Scientist: The target is an HNH domain-containing protein from Bacteroidota: MMTENQIEFLRLHIIEQENYENIAEMLAVDRSTLSAWYEELKEERLAIAAIRNLWGRKKIKMEFSDFYKWYNSQDRNCLYCEITENEIKELIDTGRLQTKRLATRGKKLELDRKQPDLEYDDFNNLALACYWCNNAKTDTFSEEEFFKVGKVFKDIWKQRLAENKI

The starting binder is a nanobody, numbered sequentially along its chain: QLQLVESGGGLVQPGGSLRLSCEASGFTFRFNDMGWYRQAPGKQRELVAYITSKGSTNYADSVKGRFTISRDNAKNTVYLQMNSLRPEDTAIYYCAKYYLLLGFRYVDYWGKGTPVTVSS

Predicted starting complex, target first:
């Protein structure tokens, strides 16, 4: 479990991109302590880096620090069918969800624009969606239309989750 | 400049009510979890209630059923409605802003506090 100073280090260095000299002064620690935390917290900083890569790849118009706050404020479930990342993992691990696509996509929720013809410049137009909903909706269906499709996916996922492999 | 400005404290009789407000600025309020803490003389600061950016609430056992935390994102304001006040609720009440990183929530900014005194 990270200490408050370690969490603050990740925020200042990885998210705000502050330099070590300033962070050492702000937290009243040695630079060697920061270097040790950098190595110790590798998994944590790679998790943040994945969100920064998403932000860059989608050419998000908002500042990264604001996008990161927005991203953390989101439930980890699909907007349309409500499946969670934990539920997707359970289905995959028990063989109740199989596809060749899992080598590249499907394990994590994806960033979706509710109105797909708009830019990535308004947090109110952003949501998380599972691969199957995102891939089926594309730019073809309205948000309202796709909620109807999402209900069918939700029922299918519920049935699979309830069909205990044991 | 990041600021949290509490108001609404004061002197009240047991059984009475007060509504605290905390007006926030200098950060994107709607994305942040917010909280109310209190500190009585000679005691440690303790959580009273918090409210997530999505509106989910959590209360200390000592205030459940009597206090209600709420937020208004259009006004960048968090509220604490305190009903059925008791002398043991006497404290300085602090607004708190949380930072959330990788699922860990910690207070990264405190307000100046607003005093509440409950006595006859």
């Amino acid at each position: 479990m990270m200490t408050e100073n370690q969490i603050e280090f990740l925020r200042l260095h990885i998210i705000e991109q502050e330099n070590y000299e300033n962070i050492a002064e702000m937290l009243a620690v040695d630079r060697s302590t920061l270097s040790a935390w950098y190595e110790e917290l590798k998994e944590e900083r790679l998790a943040i880096a994945a969100i920064r890569n998403l932000w860059g790849r989608k050419k998000i118009k908002m500042e990264f620090s604001d996008f990161y706050k927005w991203y953390n404020s989101q439930d980890r479930n699909c907007l349309y069918c409500e499946i969670t990342e934990n539920e997707i993992k359970e289905l995959i691990d028990t063989g109740r969800l199989q596809t060749k696509r899992l080598a590249t996509r499907g394990k994590k929720l994806e960033l979706d624009r509710k109105q797909p013809d708009l830019e990535y410049d308004d947090f109110n137009n952003l949501a998380l969606a599972c691969y199957w909903c995102n891939n089926a909706k594309t730019d073809t269906f309205s948000e309202e239309e796709f909620f109807k499709v999402g209900k069918v996916f939700k029922d299918i996922w519920k049935q699979r989750l309830a069909e205990n492999k044991i | 400049q990041l600021q949290l400005v509490e108001s609404g404290g004061g002197l009240v009789q047991p059984g009475g009510s007060l509504r605290l407000s905390c007006e926030a600025s200098g950060f994107t309020f709607r994305f942040n979890d917010m909280g109310w803490y209190r500190q009585a003389p000679g005691k440690q600061r303790e959580l009273v209630a918090y409210i997530t950016s999505k509106g989910s609430t959590n209360y200390a056992d000592s205030v459940k059923g009597r206090f209600t935390i709420s937020r208004d994102n259009a006004k960048n304001t968090v509220y604490l409605q305190m009903n059925s006040l008791r002398p043991e609720d006497t404290a300085i009440y602090y607004c708190a802003k949380y930072y959330l990183l990788l699922g860990f929530r910690y207070v990264d900014y405190w307000g100046k506090g607003t005093p509440v005194t409950v006595s006859s």

Where does it sit?

Colleague: On a mostly helical surface that includes target Ile7, Arg11, Ile48 and the stretch from Asp66 to Asp75. All structures and binding outcomes here are predicted, not measured.

Scientist: What comes of mutating binder Asn32 to Asp in CDR1 and Lys54 to Arg in CDR2?

Colleague: Predicted binding is improved, making this the current lead. Asn32 only grazes target Lys69, whereas the negative Asp forms a salt bridge with it. Arg54 retains the bridge to target Asp75 and adds contact with neighbouring Ser73. Either mutation could be responsible.

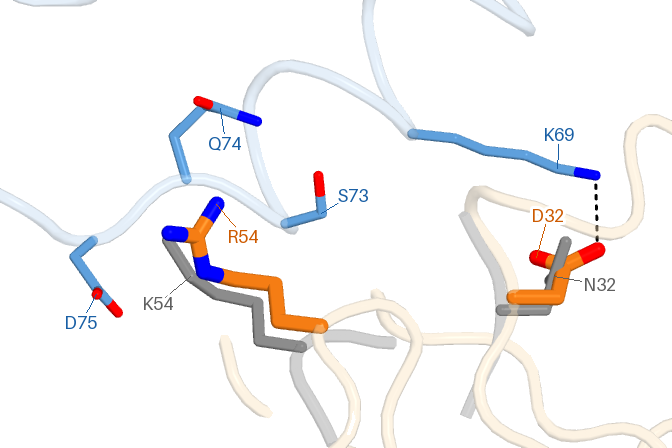
Asn32 to Asp and Lys54 to Arg, with old side chains gray, new ones orange, and target Lys69, Ser73 and Asp75 blue. Dashes in these pictures mark polar contacts in a single prediction; the text goes by what most predictions agree on, which may be fewer bonds.

Scientist: And Arg30 to Glu in CDR1?

Colleague: That is predicted to be neutral, so Arg stays. Its hydrogen bond to target Asn124 dwindles to a glancing contact, suggesting that the bond contributes little.

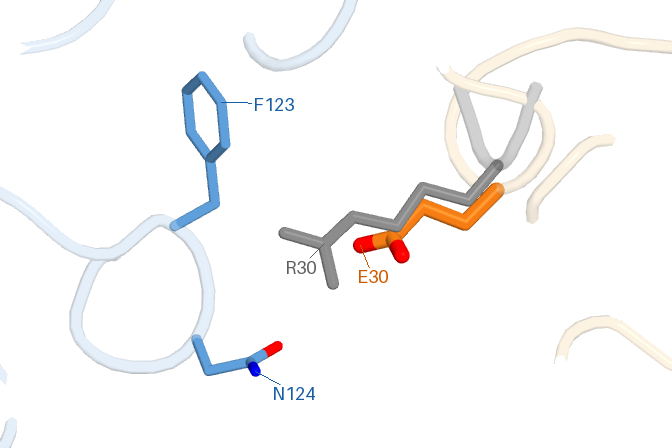
Arg30 to Glu beside target Phe123 and Asn124.

Scientist: What about Phe27 to Tyr and Asp32 to Trp in CDR1, with Tyr99 to Met in CDR3?

Colleague: Predicted binding is greatly reduced, and the binder cannot be placed reliably. In the current lead, all three positions meet target Lys69, position 27 only faintly. Losing the salt bridge may matter, but this step cannot separate the mutations.

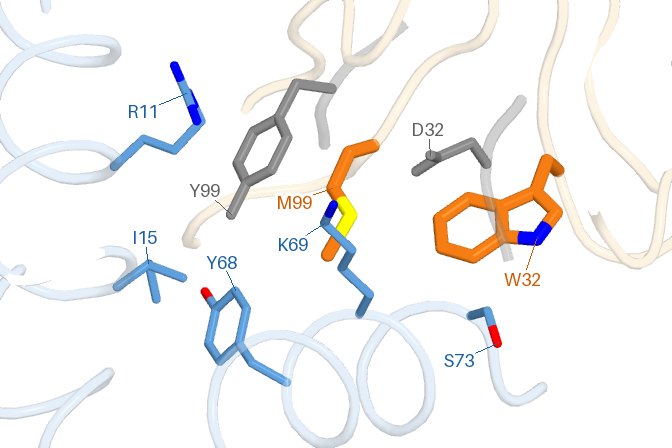
Tyr99 to Met and Asp32 to Trp, with target Arg11, Tyr68 and Lys69.

Scientist: Tyr99 to Asp alone?

Colleague: It is predicted to be strongly deleterious, leaving no dependable pose. Tyr99 rests against target Arg11 and Lys69. An acid might seem suited to those positive neighbours, but the site apparently needs a broad ring against their long side chains.

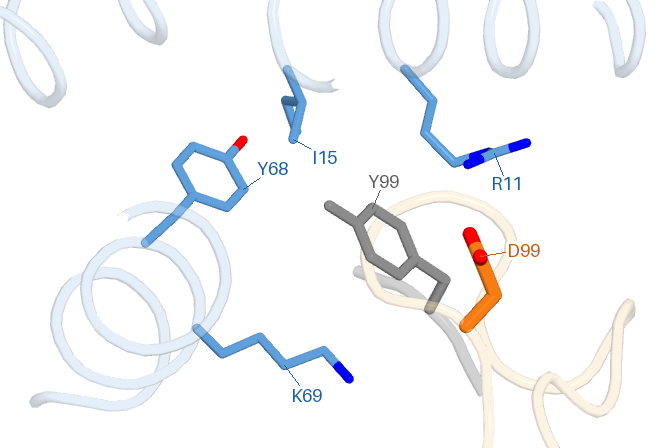
Tyr99 to Asp among target Arg11, Ile15, Tyr68 and Lys69.

Scientist: How about Phe31 to Leu in CDR1, with Tyr99 to Phe and Asp108 to Asn in CDR3?

Colleague: The combination is predicted to be beneficial, and all three enter the current lead. Phe99 keeps the ring without the hydroxyl and adds target Ile15 and Tyr68, plausibly suiting those hydrophobic neighbours. Leu31 trades target Trp70 for Asp66, while Asn108 gives up a salt bridge to target Arg11. No single mutation can take the credit.

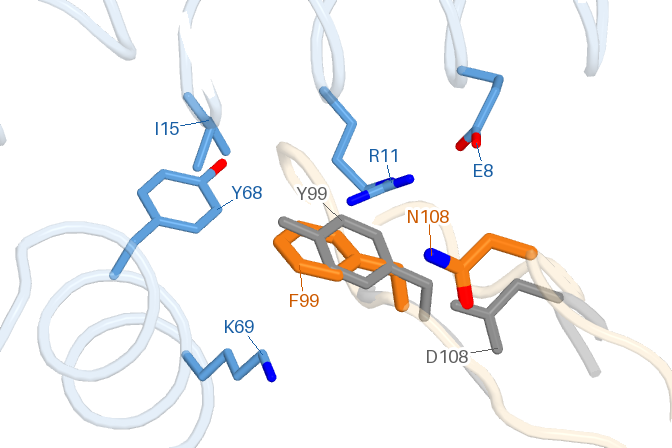
Tyr99 to Phe and Asp108 to Asn, with target Glu8, Arg11, Ile15 and Tyr68.

Scientist: What does Leu100 to Val do in CDR3?

Colleague: Predicted binding is essentially unchanged, and Leu is kept. The shorter Val only brushes target Tyr68, losing both packing and a backbone hydrogen bond with target Asn72. A new hydrogen bond from binder Tyr106 to target Arg11 may compensate.

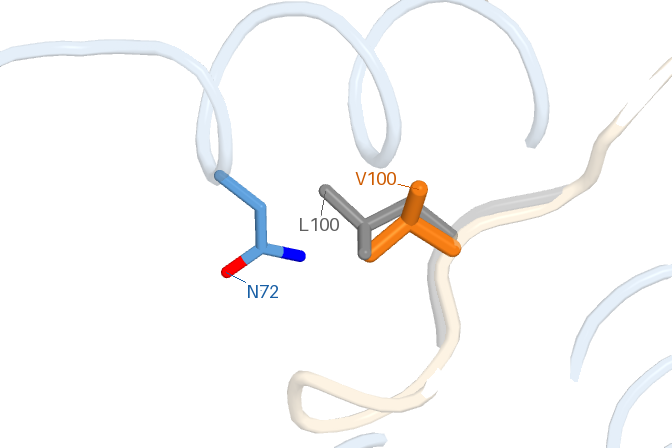
Leu100 to Val beside target Asn72.

Scientist: And Phe99 to Leu with Asn108 to Phe?

Colleague: Together they reduce predicted binding. Leu99 holds on to target Arg11 but loses Ile15, Tyr68 and Lys69, while Phe108 settles against that same arginine. This fits a preference for a ring at 99, although neither mutation is isolated.

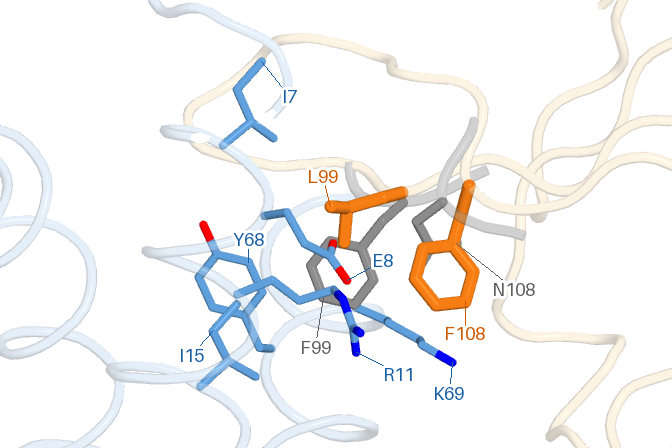
Phe99 to Leu and Asn108 to Phe, with target Arg11, Ile15, Tyr68 and Lys69.

Scientist: Suppose Asp32 to Asn accompanies Leu100 to Val?

Colleague: The pair is predicted to be deleterious. Asn32 still lies against target Lys69 but cannot form the salt bridge, and Val100 again loses target Asn72. Since Val alone is neutral, the missing charge is the likely cause.

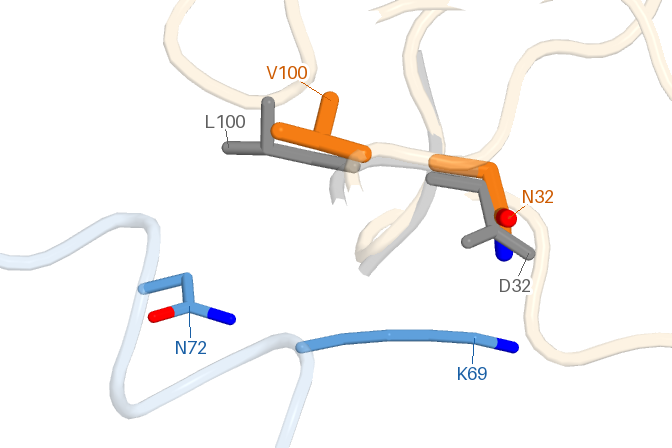
Asp32 to Asn and Leu100 to Val, with target Lys69 and Asn72.

Scientist: What about Leu102 to Ser in CDR3?

Colleague: This improves predicted binding, and Ser joins the current lead. Leu102 lies against target Glu44 and Ile48, whereas Ser merely skims Ala47. The pose shifts: binder Leu101 takes up target Glu44, Phe99 reaches target Ile7 while leaving Lys69, and the backbone hydrogen bond to target Tyr68 passes from binder position 102 to 100. A smaller residue may let the loop settle more comfortably.

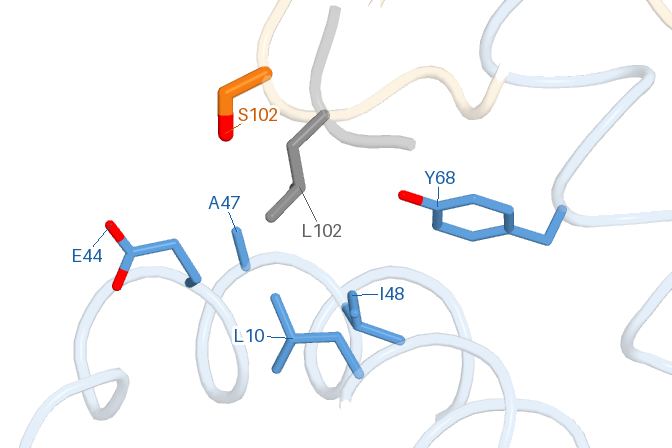
Leu102 to Ser near target Glu44, Ala47, Ile48 and Tyr68.

Scientist: Tyr106 to Val, in the same loop?

Colleague: Predicted binding is sharply reduced. Tyr106 spans target Met2 and Ile7, while Val reaches only Ile7. Binder Leu101 picks up target Met2 and Leu10, but that apparently cannot replace the large ring's cover of this hydrophobic patch.

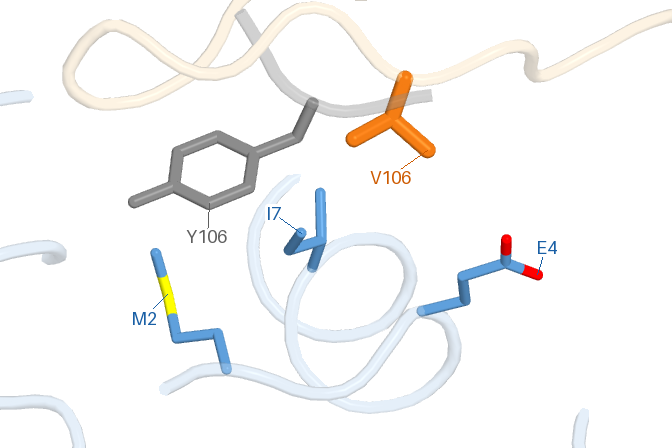
Tyr106 to Val near target Met2, Glu4 and Ile7.

Scientist: How do Leu101 to Phe and Val107 to Pro fare in CDR3?

Colleague: They are predicted to be deleterious. Phe101 keeps target Glu44 and Ile48 and adds Met2 and Ala47, while binder position 107 remains peripheral. The contacts don't explain the loss, though proline might constrain the loop unfavorably.

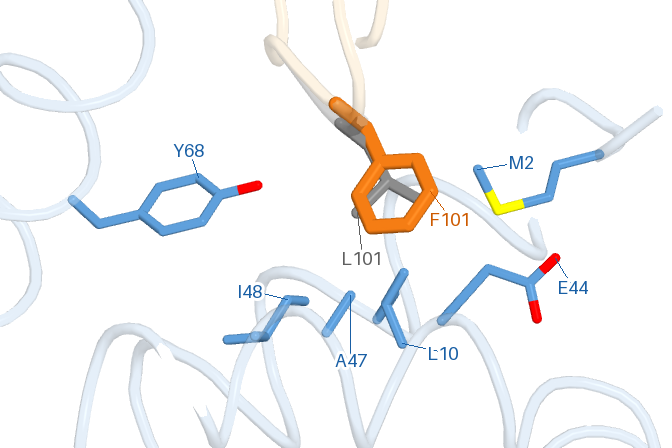
Leu101 to Phe among target Met2, Glu44, Ala47 and Ile48.

Scientist: And Leu100 to Phe?

Colleague: Predicted binding is reduced. Phe preserves both the backbone hydrogen bond to target Tyr68 and the contact with Asn72, so the contacts offer no clear reason. The larger side chain finds no new partner.

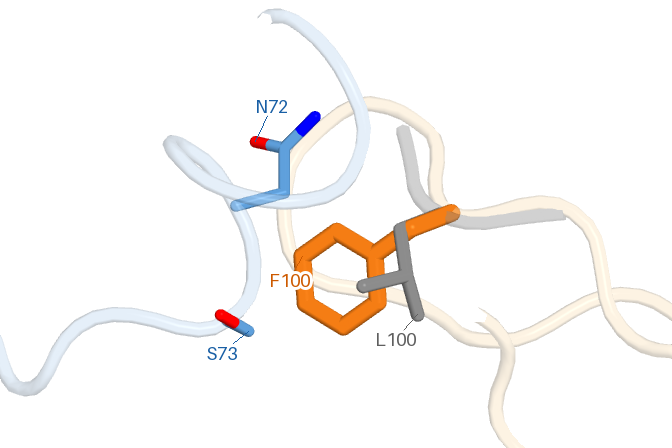
Leu100 to Phe beside target Asn72 and Ser73.

Scientist: What happens with Arg30 to Tyr, Leu100 to Ile and Tyr106 to Asn?

Colleague: That step is predicted to be strongly deleterious. Position 30 stays marginal, Ile100 loses target Asn72 and the bond to Tyr68, and Asn106 exchanges target Met2 for Glu4. Hydrogen bonds from binder Asn108 and Trp110 to target Glu8 and Glu4 also vanish. Losing the ring at 106 is a plausible contributor, given the Val result there.

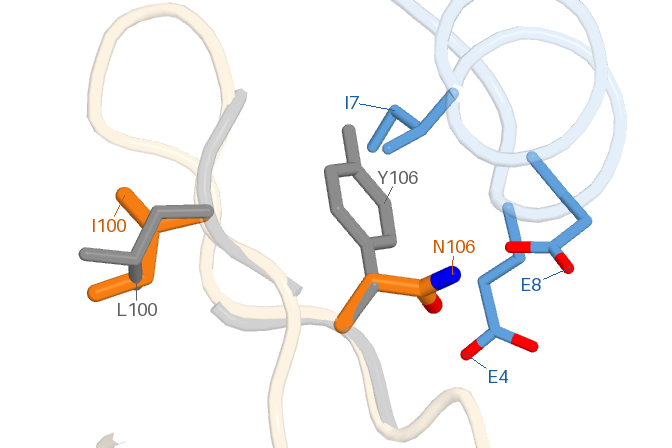
Tyr106 to Asn and Leu100 to Ile, with the old binder laid onto the new pose near target Glu4, Ile7 and Glu8.

Scientist: Asp32 to Lys?

Colleague: Predicted binding is greatly reduced, with no trustworthy placement. The mutation replaces the salt-bridge partner of target Lys69 with another positive charge, probably turning attraction into repulsion.

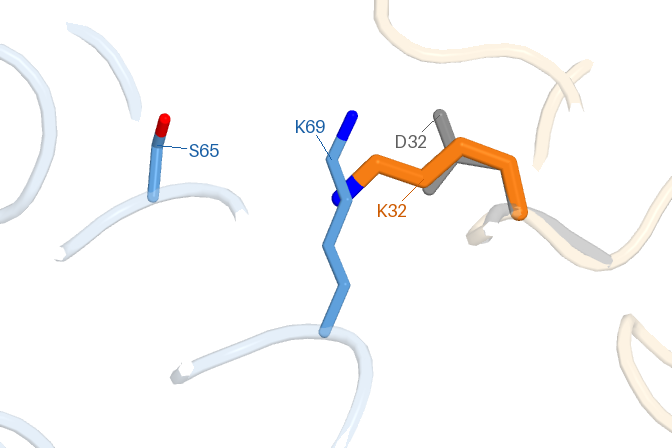
Asp32 to Lys, laid onto the earlier design's pose beside target Ser65 and Lys69.

Scientist: What of Leu31 to Thr, Leu101 to Ile and Val107 to Ala?

Colleague: The trio is predicted to be highly deleterious. The smaller, more polar Thr31 keeps target Lys69 but loses Asp66 and Phe123. Ile101 retains target Glu44 and Ile48, and Ala107 hardly engages. That suggests lost CDR1 packing as a cause, without isolating it.

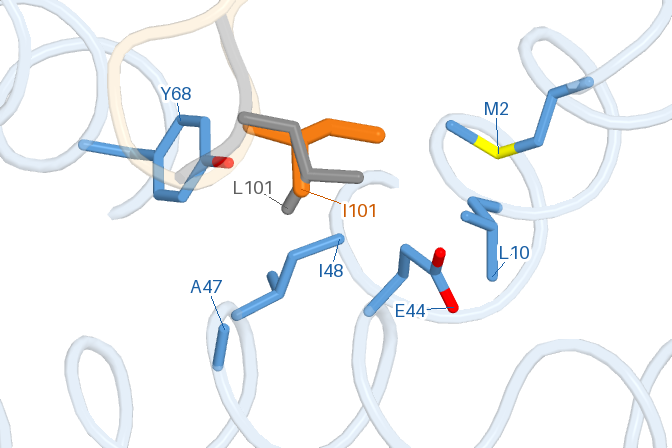
Leu101 to Ile near target Glu44, Ala47 and Ile48.

Scientist: And Thr28 to Arg in CDR1?

Colleague: It reduces predicted binding. Arg replaces a hydrogen bond to target Asp66 with a salt bridge, but binder Arg54 loses its own bridge to target Asp75. The local gain may not cover that cost.

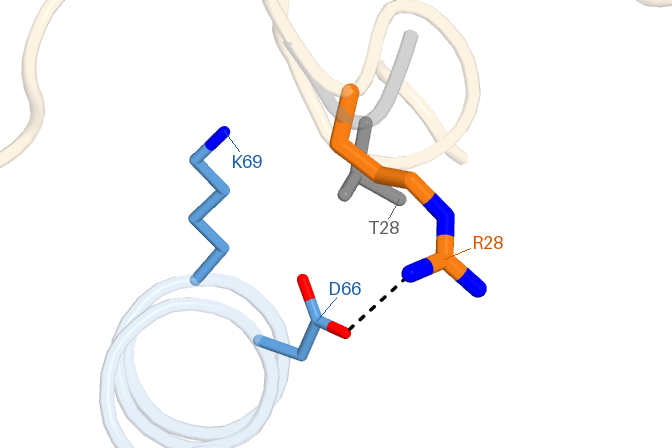
Thr28 to Arg beside target Asp66 and Lys69.

Scientist: How about Asp32 to Thr with Phe99 to Tyr?

Colleague: Predicted binding is severely reduced, and no reliable pose emerges. Thr removes the charge facing target Lys69, while Tyr adds a hydroxyl to the ring that meets target Ile7, Arg11, Ile15 and Tyr68. Earlier leads accommodate Tyr99, so suspicion falls on position 32, although the pose has since shifted.

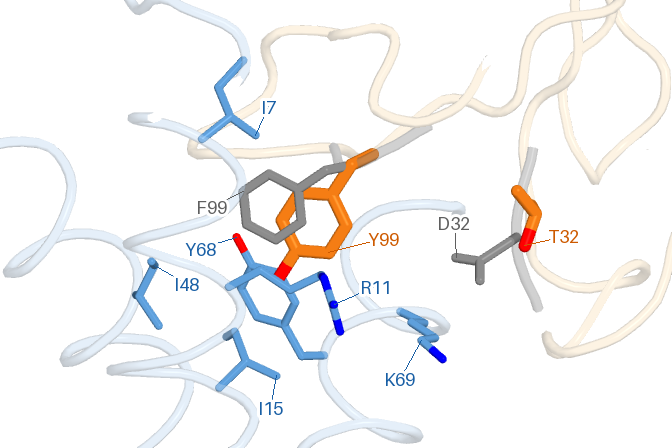
Phe99 to Tyr and Asp32 to Thr, with target Ile7, Arg11, Tyr68 and Lys69.

Scientist: Which design is best overall?

Colleague: The one carrying Leu31, Asp32, Arg54, Phe99, Ser102 and Asn108. Its predicted binding is greatly improved over the start, and its interface is modelled with confidence.

Its sequence is: QLQLVESGGGLVQPGGSLRLSCEASGFTFRLDDMGWYRQAPGKQRELVAYITSRGSTNYADSVKGRFTISRDNAKNTVYLQMNSLRPEDTAIYYCAKYFLLSGFRYVNYWGKGTPVTVSS

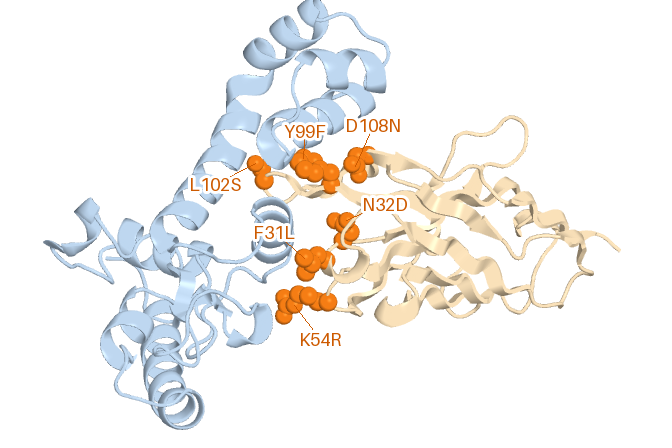
The final complex, with the target pale blue, the binder pale orange, and side chains that differ from the start as orange spheres.

Scientist: So what does this target want from a binder?

Colleague: The predictions favor a negative charge at binder position 32 facing target Lys69, an aromatic ring at 99 against target Arg11, Ile15 and Tyr68, and another at 106 over target Met2 and Ile7. They also favor small Ser over Leu at 102, and Thr over Arg at 28. Leucines at 31, 100 and 101 supply packing, and Arg54 pairs with target Asp75, though their individual contributions are less certain.

They argue against removing or reversing the charge at 32, replacing the rings at 99 or 106 with smaller side chains, and putting Phe at 100. Extra contacts alone do not ensure better predicted binding, so judge each mutation by how the whole interface responds.